Target, a bacterial Rieske domain-containing protein: MSFTPVLPRDDLRDGDMRSVHVDGRGVLIVRFNGEVYAYEDRCAHQGVPLSEGTLHGYVLACRAHEWLFDVRNGQGINPALAFLRRFPVKIEDGQVLVDVGAPAA

Starting binder, a nanobody (VHH): DVQLVESGGGVVQPGGSLRLSCVASGYSGEFIIMGWYRQAPGKEREKVAHIYIFGSIYYADSAKGRFTISRDESKNTVYLQMNSLRPEDTAAYYCRAVGYEDKTDYWGQGTLVTVSS

Computed backbone of the complex, before any changes:
């Protein structure tokens, strides 16, 4: 239930994603259009790391199964009813902070 | 308003070839998905092939090795080259596209493919 610093904001450019570990959890950090988002680093299908997938703009594809997600809100594009587990994010003193203790969004 | 228009359907003998085209108009931007579905009489609509925004391609098992999906490099046109056609490929073929800007699912009206001896 607290924000943990995970990486400097400037280490992440638009269109990049990065896998980090916070309190034993894999966390995917994504930057798009100046905004930073955090998700559990697991594809909704079979749990493979999302960091092994492909990112094009806001579209994130899971490596194994062509499941597509909108990284701006974690919602599935194909299939539409799938979703990613989102974590709260904030920026303080040039650092990206993530709260992995928050309830699933 | 966005429209998908298929063309290239027709009647062909077994072993023949057809090339389907689908032109998207009225949309500005990229497509996340462009592809083809088919529906035979009395059957459910099934996926045939997709091209995704990042360039990867999916083929259904029934299409692998016989069908090739491709896309105009800078345009909103997707093709399906169908070779070694069989009677079981007889169906209405529908174009599908999902817009990057609006995440909307667009469908064409279909083009009929008939494979008969």
């Amino acid at each position: 239930m607290s924000f943990t610093p995970v990486l400097p904001r400037d280490d992440l450019r638009d269109g990049d994603m990065r896998s980090v570990h916070v309190d034993g959890r894999g966390v995917l950090i994504v930057r798009f259009n100046g905004e930073v988002y955090a998700y559990e680093d697991r594809c909704a299908h079979q749990g493979v790391p999302l960091s092994e997938g492909t990112l094009h703009g806001y579209v994130l594809a899971c490596r194994a199964h062509e499941w597509l997600f909108d990284v701006r809100n974690g919602q599935g594009i194909n299939p539409a009813l799938a979703f990613l587990r989102r974590f709260p994010v904030k920026i303080e003193d040039g650092q990206v902070l993530v709260d992995v203790g928050a309830p699933a969004a | 308003d966005v429209q998908l228009v298929e063309s290239g359907g027709g009647v062909v003998q077994p072993g023949g070839s057809l090339r389907l085209s689908c032109v998207a108009s009225g949309y500005s931007g990229e497509f996340i998905i462009m592809g083809w579905y088919r529906q035979a009489p009395g059957k459910e609509r099934e996926k045939v092939a997709h091209i995704y925004i990042f360039g990867s391609i999916y083929y259904a098992d029934s299409a692998k090795g016989r069908f090739t999906i491709s896309r105009d490099e800078s345009k909103n046109t997707v093709y399906l080259q169908m070779n070694s056609l069989r009677p079981e490929d007889t169906a209405a073929y529908y174009c599908r596209a999902v817009g990057y800007e609006d995440k909307t699912d667009y469908w064409g009206q279909g083009t009929l493919v008939t494979v008969s001896s």

The site consists of target strand residues F32, T54, L55, H56, V59, A61, E66, L68 and D70, together with loop residues G57, Y58, R72, I77 and N78. The nanobody approaches it through all three complementarity-determining regions (CDRs). Numbering runs sequentially along each chain rather than following an antibody scheme, and every substitution is in the binder. Nothing here is measured experimentally: structures and binding effects alike are computational predictions. Each round modifies the template, the best design up to that point.

## Round 1: I32L + G99R

The binder receives I32L + G99R, and the predicted outcome is a steep decline in binding. In the template, I32 of CDR1 rests against target Y58, V59 and I77, while G99 of CDR3 grazes Y58. The variant cannot be placed reliably on the target. Altered branching at 32 or a bulky charge at 99 could each disturb this region.

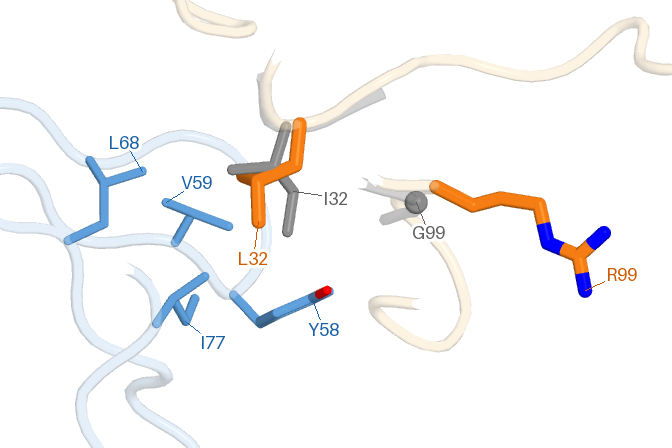
I32L + G99R near target Y58, V59, L68 and I77, with old side chains gray, new ones orange and target residues blue. These views use one predicted model apiece and draw its polar contacts as dashes; the text follows the consensus of the predictions, so the two can differ.

## Round 2: E30T + Y100K

The E30T + Y100K variant is predicted to bind far less strongly than the template. Binder E30 hydrogen-bonds to target H56, and binder Y100 lies along G57, Y58 and V59, exchanging backbone-mediated hydrogen bonds with Y58. No dependable complex emerges, perhaps because threonine has less reach and lysine lacks a flat ring.

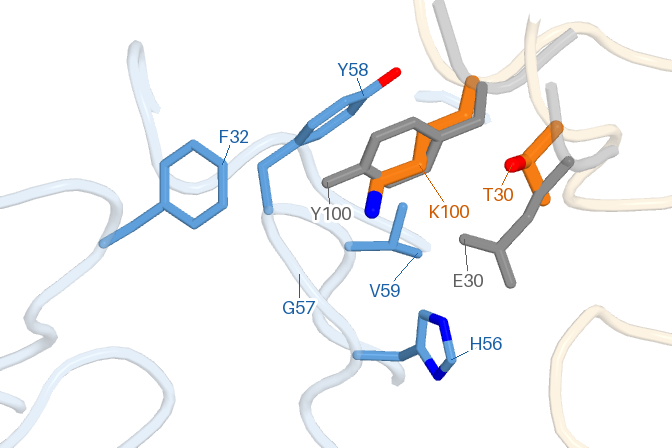
E30T + Y100K laid onto the earlier pose, near target H56, G57, Y58 and V59.

## Round 3: I53L + S56G

I53L + S56G appears inconsequential for predicted binding, and the template stands. The pose shifts: CDR2 residue 53 trades target H56 for a glancing contact with Y58, while residue 56 moves from the edge of E66 to that of H56. Binder K47 gains a salt bridge to E66, and Y52 meets H56 and V59, possibly offsetting the CDR1 contacts lost with H56, Y58 and N78.

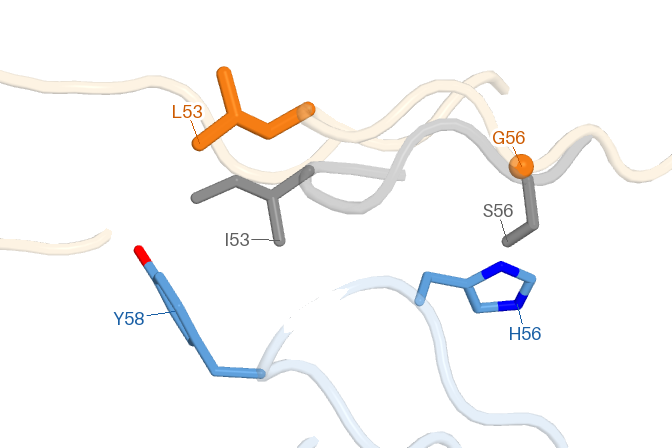
I53L + S56G near target H56 and Y58, with the old binder laid onto the new pose.

## Round 4: I33F + Y52N

With I33F + Y52N, the computed outcome is an improvement, and this variant becomes the template. Binder F33 keeps target N78 but loses L68, and the smaller N52 only brushes E66 and L68, where tyrosine sat firmly. Binder K47 and H50 gain hydrogen bonds to N78. Removing the tyrosine may let the surfaces settle together, although the two substitutions cannot be separated.

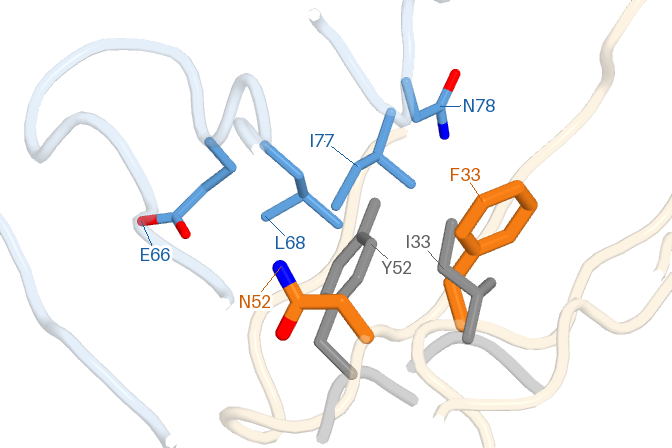
I33F + Y52N near target E66, L68, I77 and N78.

## Round 5: F33L + K103Q

The F33L + K103Q variant is predicted to bind more strongly and is carried forward. Binder L33 retains target N78, though the hydrogen bonds from K47 and H50 disappear. In CDR3, K103 forms a salt bridge with target D70 but lies close to the like-charged R72. Neutral Q103 hydrogen-bonds to D70, keeps Y58 and adds I77, so relief of repulsion is a plausible contribution.

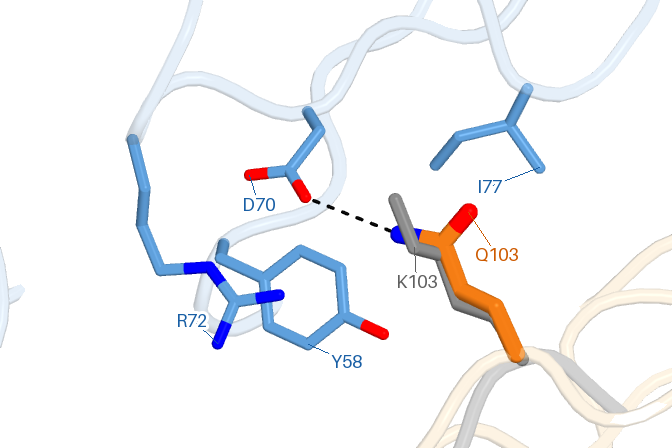
K103Q near target Y58, D70, R72 and I77.

## Round 6: N52R + F54I

N52R + F54I seems highly unfavorable to predicted binding. In the template, binder N52 touches target L68 and hydrogen-bonds to the H65 backbone, while F54 spreads across T54, L55, H56, V59, A61, H65 and L68. The variant has no trustworthy placement. Isoleucine probably covers less of this patch, and arginine may crowd its edge.

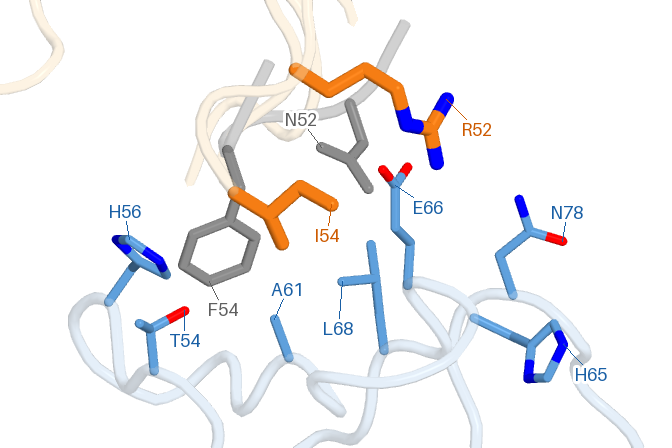
N52R + F54I near target T54, H56, A61, H65, E66 and L68.

## Round 7: N52Y + F54Y

Introducing N52Y + F54Y brings a large predicted decline. The binder adopts a different pose, with Y52 leaving target H65 and L68 for H56 and V59, and Y54 displaced to target F32, G57 and Y58. Since Y52 is accommodated in the starting design, the added hydroxyl at 54 is the likelier cause of the move.

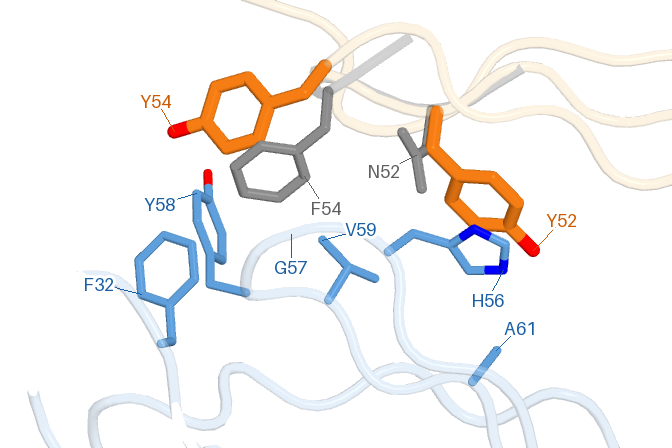
N52Y + F54Y near target F32, H56, G57, Y58 and V59, with the old binder laid onto the new pose.

## Round 8: F54Y + G99D

The F54Y + G99D variant is expected to bind much more weakly than the template. Its position is too uncertain to assign contacts. A hydroxyl may fit poorly in the largely nonpolar patch under binder F54, and aspartate introduces charge and backbone restraint where G99 skims target Y58.

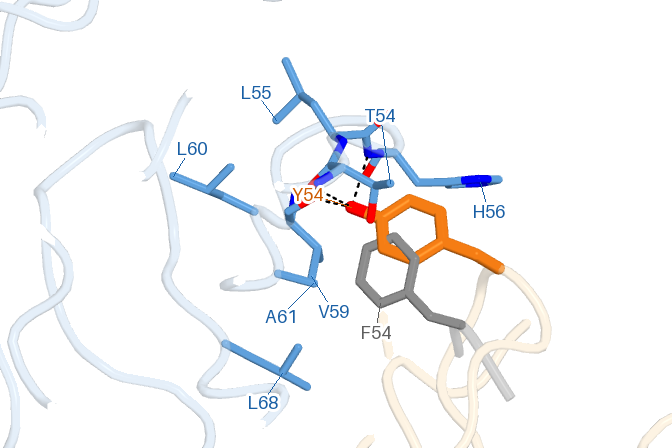
F54Y near target T54, L55, H56, V59, A61 and L68.

## Round 9: G99N + Y100R

G99N + Y100R appears strongly detrimental to computed binding. No credible pose remains to preserve the fit of binder Y100 against target Y58 and V59. As in round 2, a flexible cation replaces the ring, although losing the neighboring glycine could also distort CDR3.

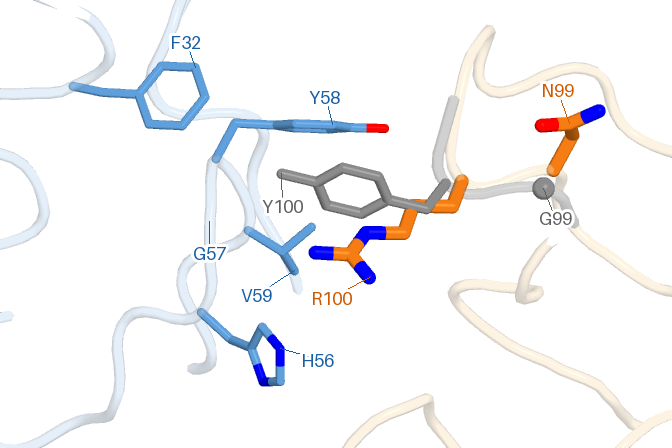
G99N + Y100R near target H56, G57, Y58 and V59.

## Round 10: Y100F + Q103E

When Y100F + Q103E is introduced, predicted binding declines. Binder F100 keeps target Y58 and V59 and adds H56, but lacks the hydroxyl that bonds to the Y58 backbone. E103 gains a salt bridge with R72 while facing the like-charged D70 and losing I77, mirroring the conflict of lysine. Binder E30 also loses its packing against H56.

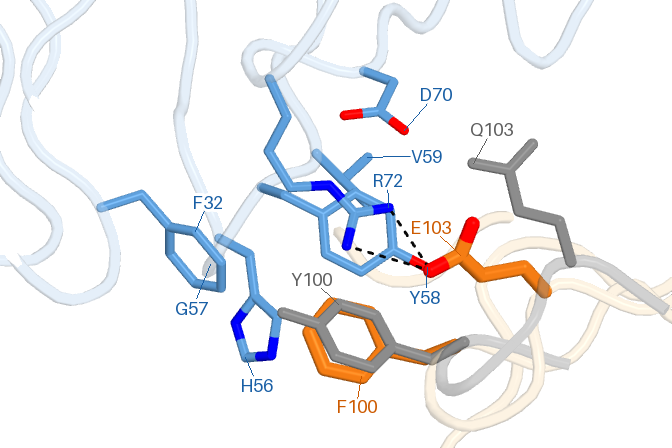
Y100F + Q103E near target H56, Y58, V59, D70 and R72.

## Round 11: Y100F + Q103I

The Y100F + Q103I variant is predicted to bind less strongly than the template. Binder I103 keeps target Y58 and I77 but cannot hydrogen-bond to D70, and I32 loses Y58. F100 again lacks the bond to the Y58 backbone. A decline without any charge conflict points toward the missing hydroxyl, though Y100F is not tested alone.

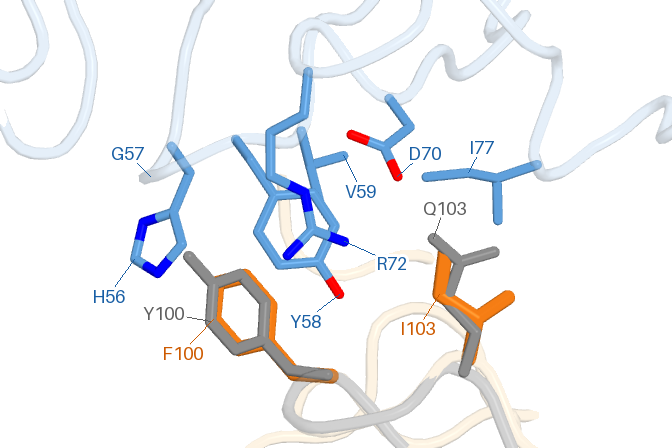
Y100F + Q103I near target H56, Y58, V59, D70 and I77.

## Round 12: L33I + V98L

L33I + V98L seems favorable to predicted binding and enters the template. Restoring isoleucine at binder position 33 recovers target L68 alongside N78. In CDR3, V98 has no stable contact, whereas the longer L98 just reaches target I77, which Q103 relinquishes. Better nonpolar filling around L68 and I77 may explain the gain.

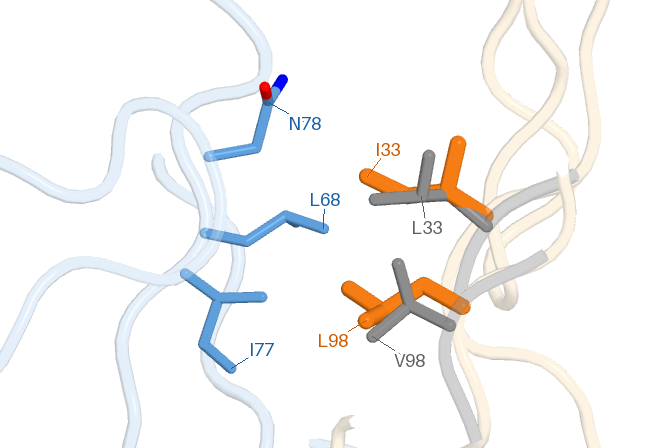
L33I + V98L near target L68, I77 and N78.

## Round 13: F54N + G99S

The substitutions F54N + G99S produce a sharp predicted decline. Binder N54 hydrogen-bonds to target T54 but gives up the broad contact of the phenyl ring. S99 grazes Y58 much as glycine does, and I53 gains V59. The contacts suggest that a polar bond is poor compensation for the lost hydrophobic coverage.

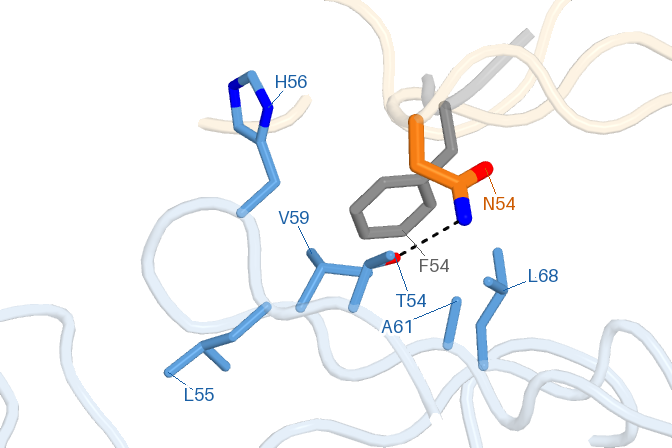
F54N near target T54, L55, H56, V59, A61 and L68.

## Round 14: I32F + S56H

The I32F + S56H variant is computed to bind far more weakly, and its placement is unresolved. In the template, binder I32 fits among target Y58, V59 and I77, and S56 lies against E66. Both replacements add rings, so crowding is possible at either position.

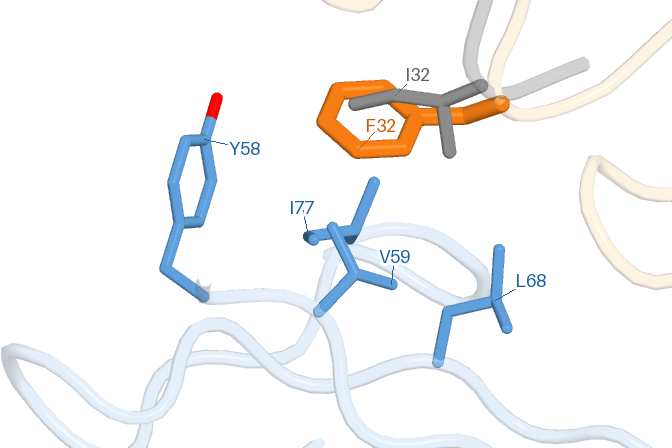
I32F near target Y58, V59, L68 and I77.

## Round 15: S56G + Q103L

S56G + Q103L seems to make little difference to predicted binding, and the template is kept. Binder G56 gives up target E66 and only skims H65. L103 loses the hydrogen bond to D70 but keeps Y58 and gains I77, suggesting that nonpolar contact can stand in for that bond.

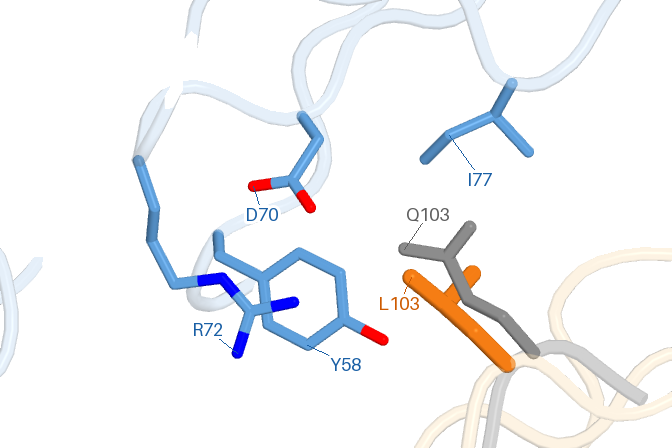
Q103L near target Y58, D70, R72 and I77.

## Round 16: I33Q + F54Y

With I33Q + F54Y, the modelled outcome is a severe decline, and no reliable arrangement is found. Binder I33 lies against target L68 and N78, and F54 also reaches L68. Both substitutions add polar groups to this contact, where burying them without partners would probably be costly.

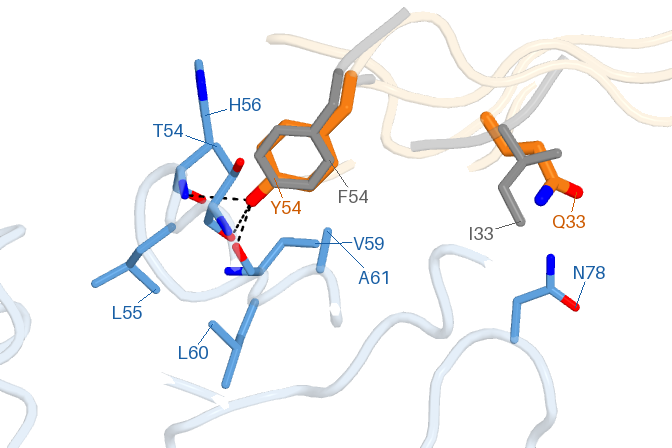
I33Q + F54Y near target T54, H56, V59, A61 and N78.

## Round 17: I32L + F54Y

The I32L + F54Y variant is predicted to bind much less strongly and has no well-defined pose. Binder I32 and F54 both contact target V59, so two neighboring fits change at once. Each substitution has accompanied a large predicted loss before, and either could be responsible.

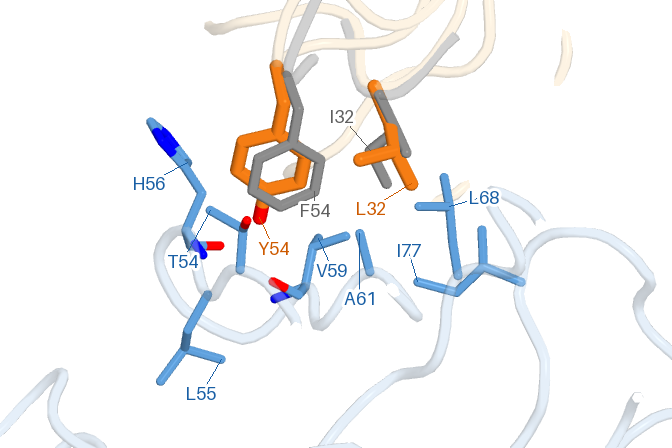
I32L + F54Y laid onto the earlier pose, near target T54, H56, V59, L68 and I77.

## Round 18: H50L + F54E

H50L + F54E appears very unfavorable to predicted binding, again leaving the pose uncertain. Binder H50 of CDR2 makes only marginal contact with target N78. The likelier difficulty is glutamate, which would bring a charge to the patch around target L55, V59, A61 and L68.

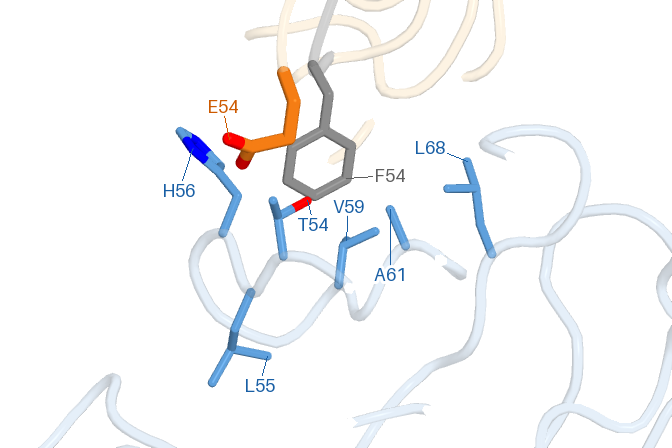
F54E near target T54, L55, H56, V59, A61 and L68.

## The final design and what the site favors

The best design overall is that of round 12: DVQLVESGGGVVQPGGSLRLSCVASGYSGEFIIMGWYRQAPGKEREKVAHINIFGSIYYADSAKGRFTISRDESKNTVYLQMNSLRPEDTAAYYCRALGYEDQTDYWGQGTLVTVSS

It differs from the start by Y52N + V98L + K103Q, position 33 having returned to isoleucine. It is predicted to bind far better than the starting nanobody, with moderate confidence in the modelled interface.

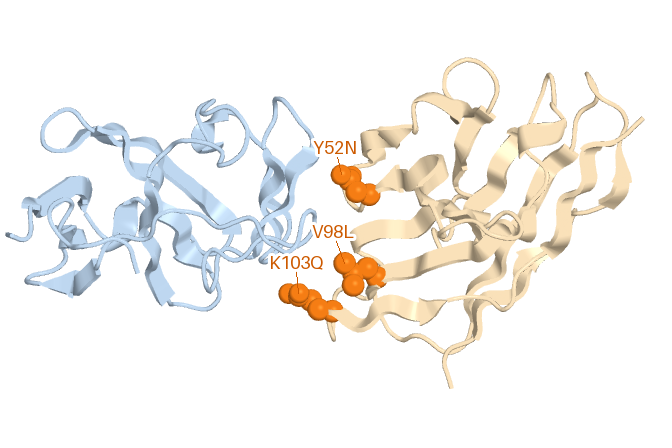
The final complex, with the target pale blue, the binder pale orange and side chains that differ from the start as orange spheres.

Because substitutions come in pairs, the preferences at individual positions remain inferences. The predictions favor a hydrophobic, aromatic core: phenylalanine at binder 54 over the patch from target T54 to L68, isoleucine at 32 among Y58, V59 and I77, and tyrosine at 100, whose hydroxyl reaches the Y58 backbone. Around this core they favor isoleucine at 33 against L68 and N78, a compact asparagine at 52, leucine at 98 and glycine at 99, with E30 retained beside target H56. Position 103, facing both D70 and R72, appears best left uncharged, as glutamine or perhaps leucine, while 53 and 56 tolerate the modest changes of round 3.

The predictions argue against either charge at 103, a cation at 100, and any of the tested replacements at 32, 54 or 99. Even I32L and F54Y, conservative as they look, occur only in variants with large predicted losses in binding.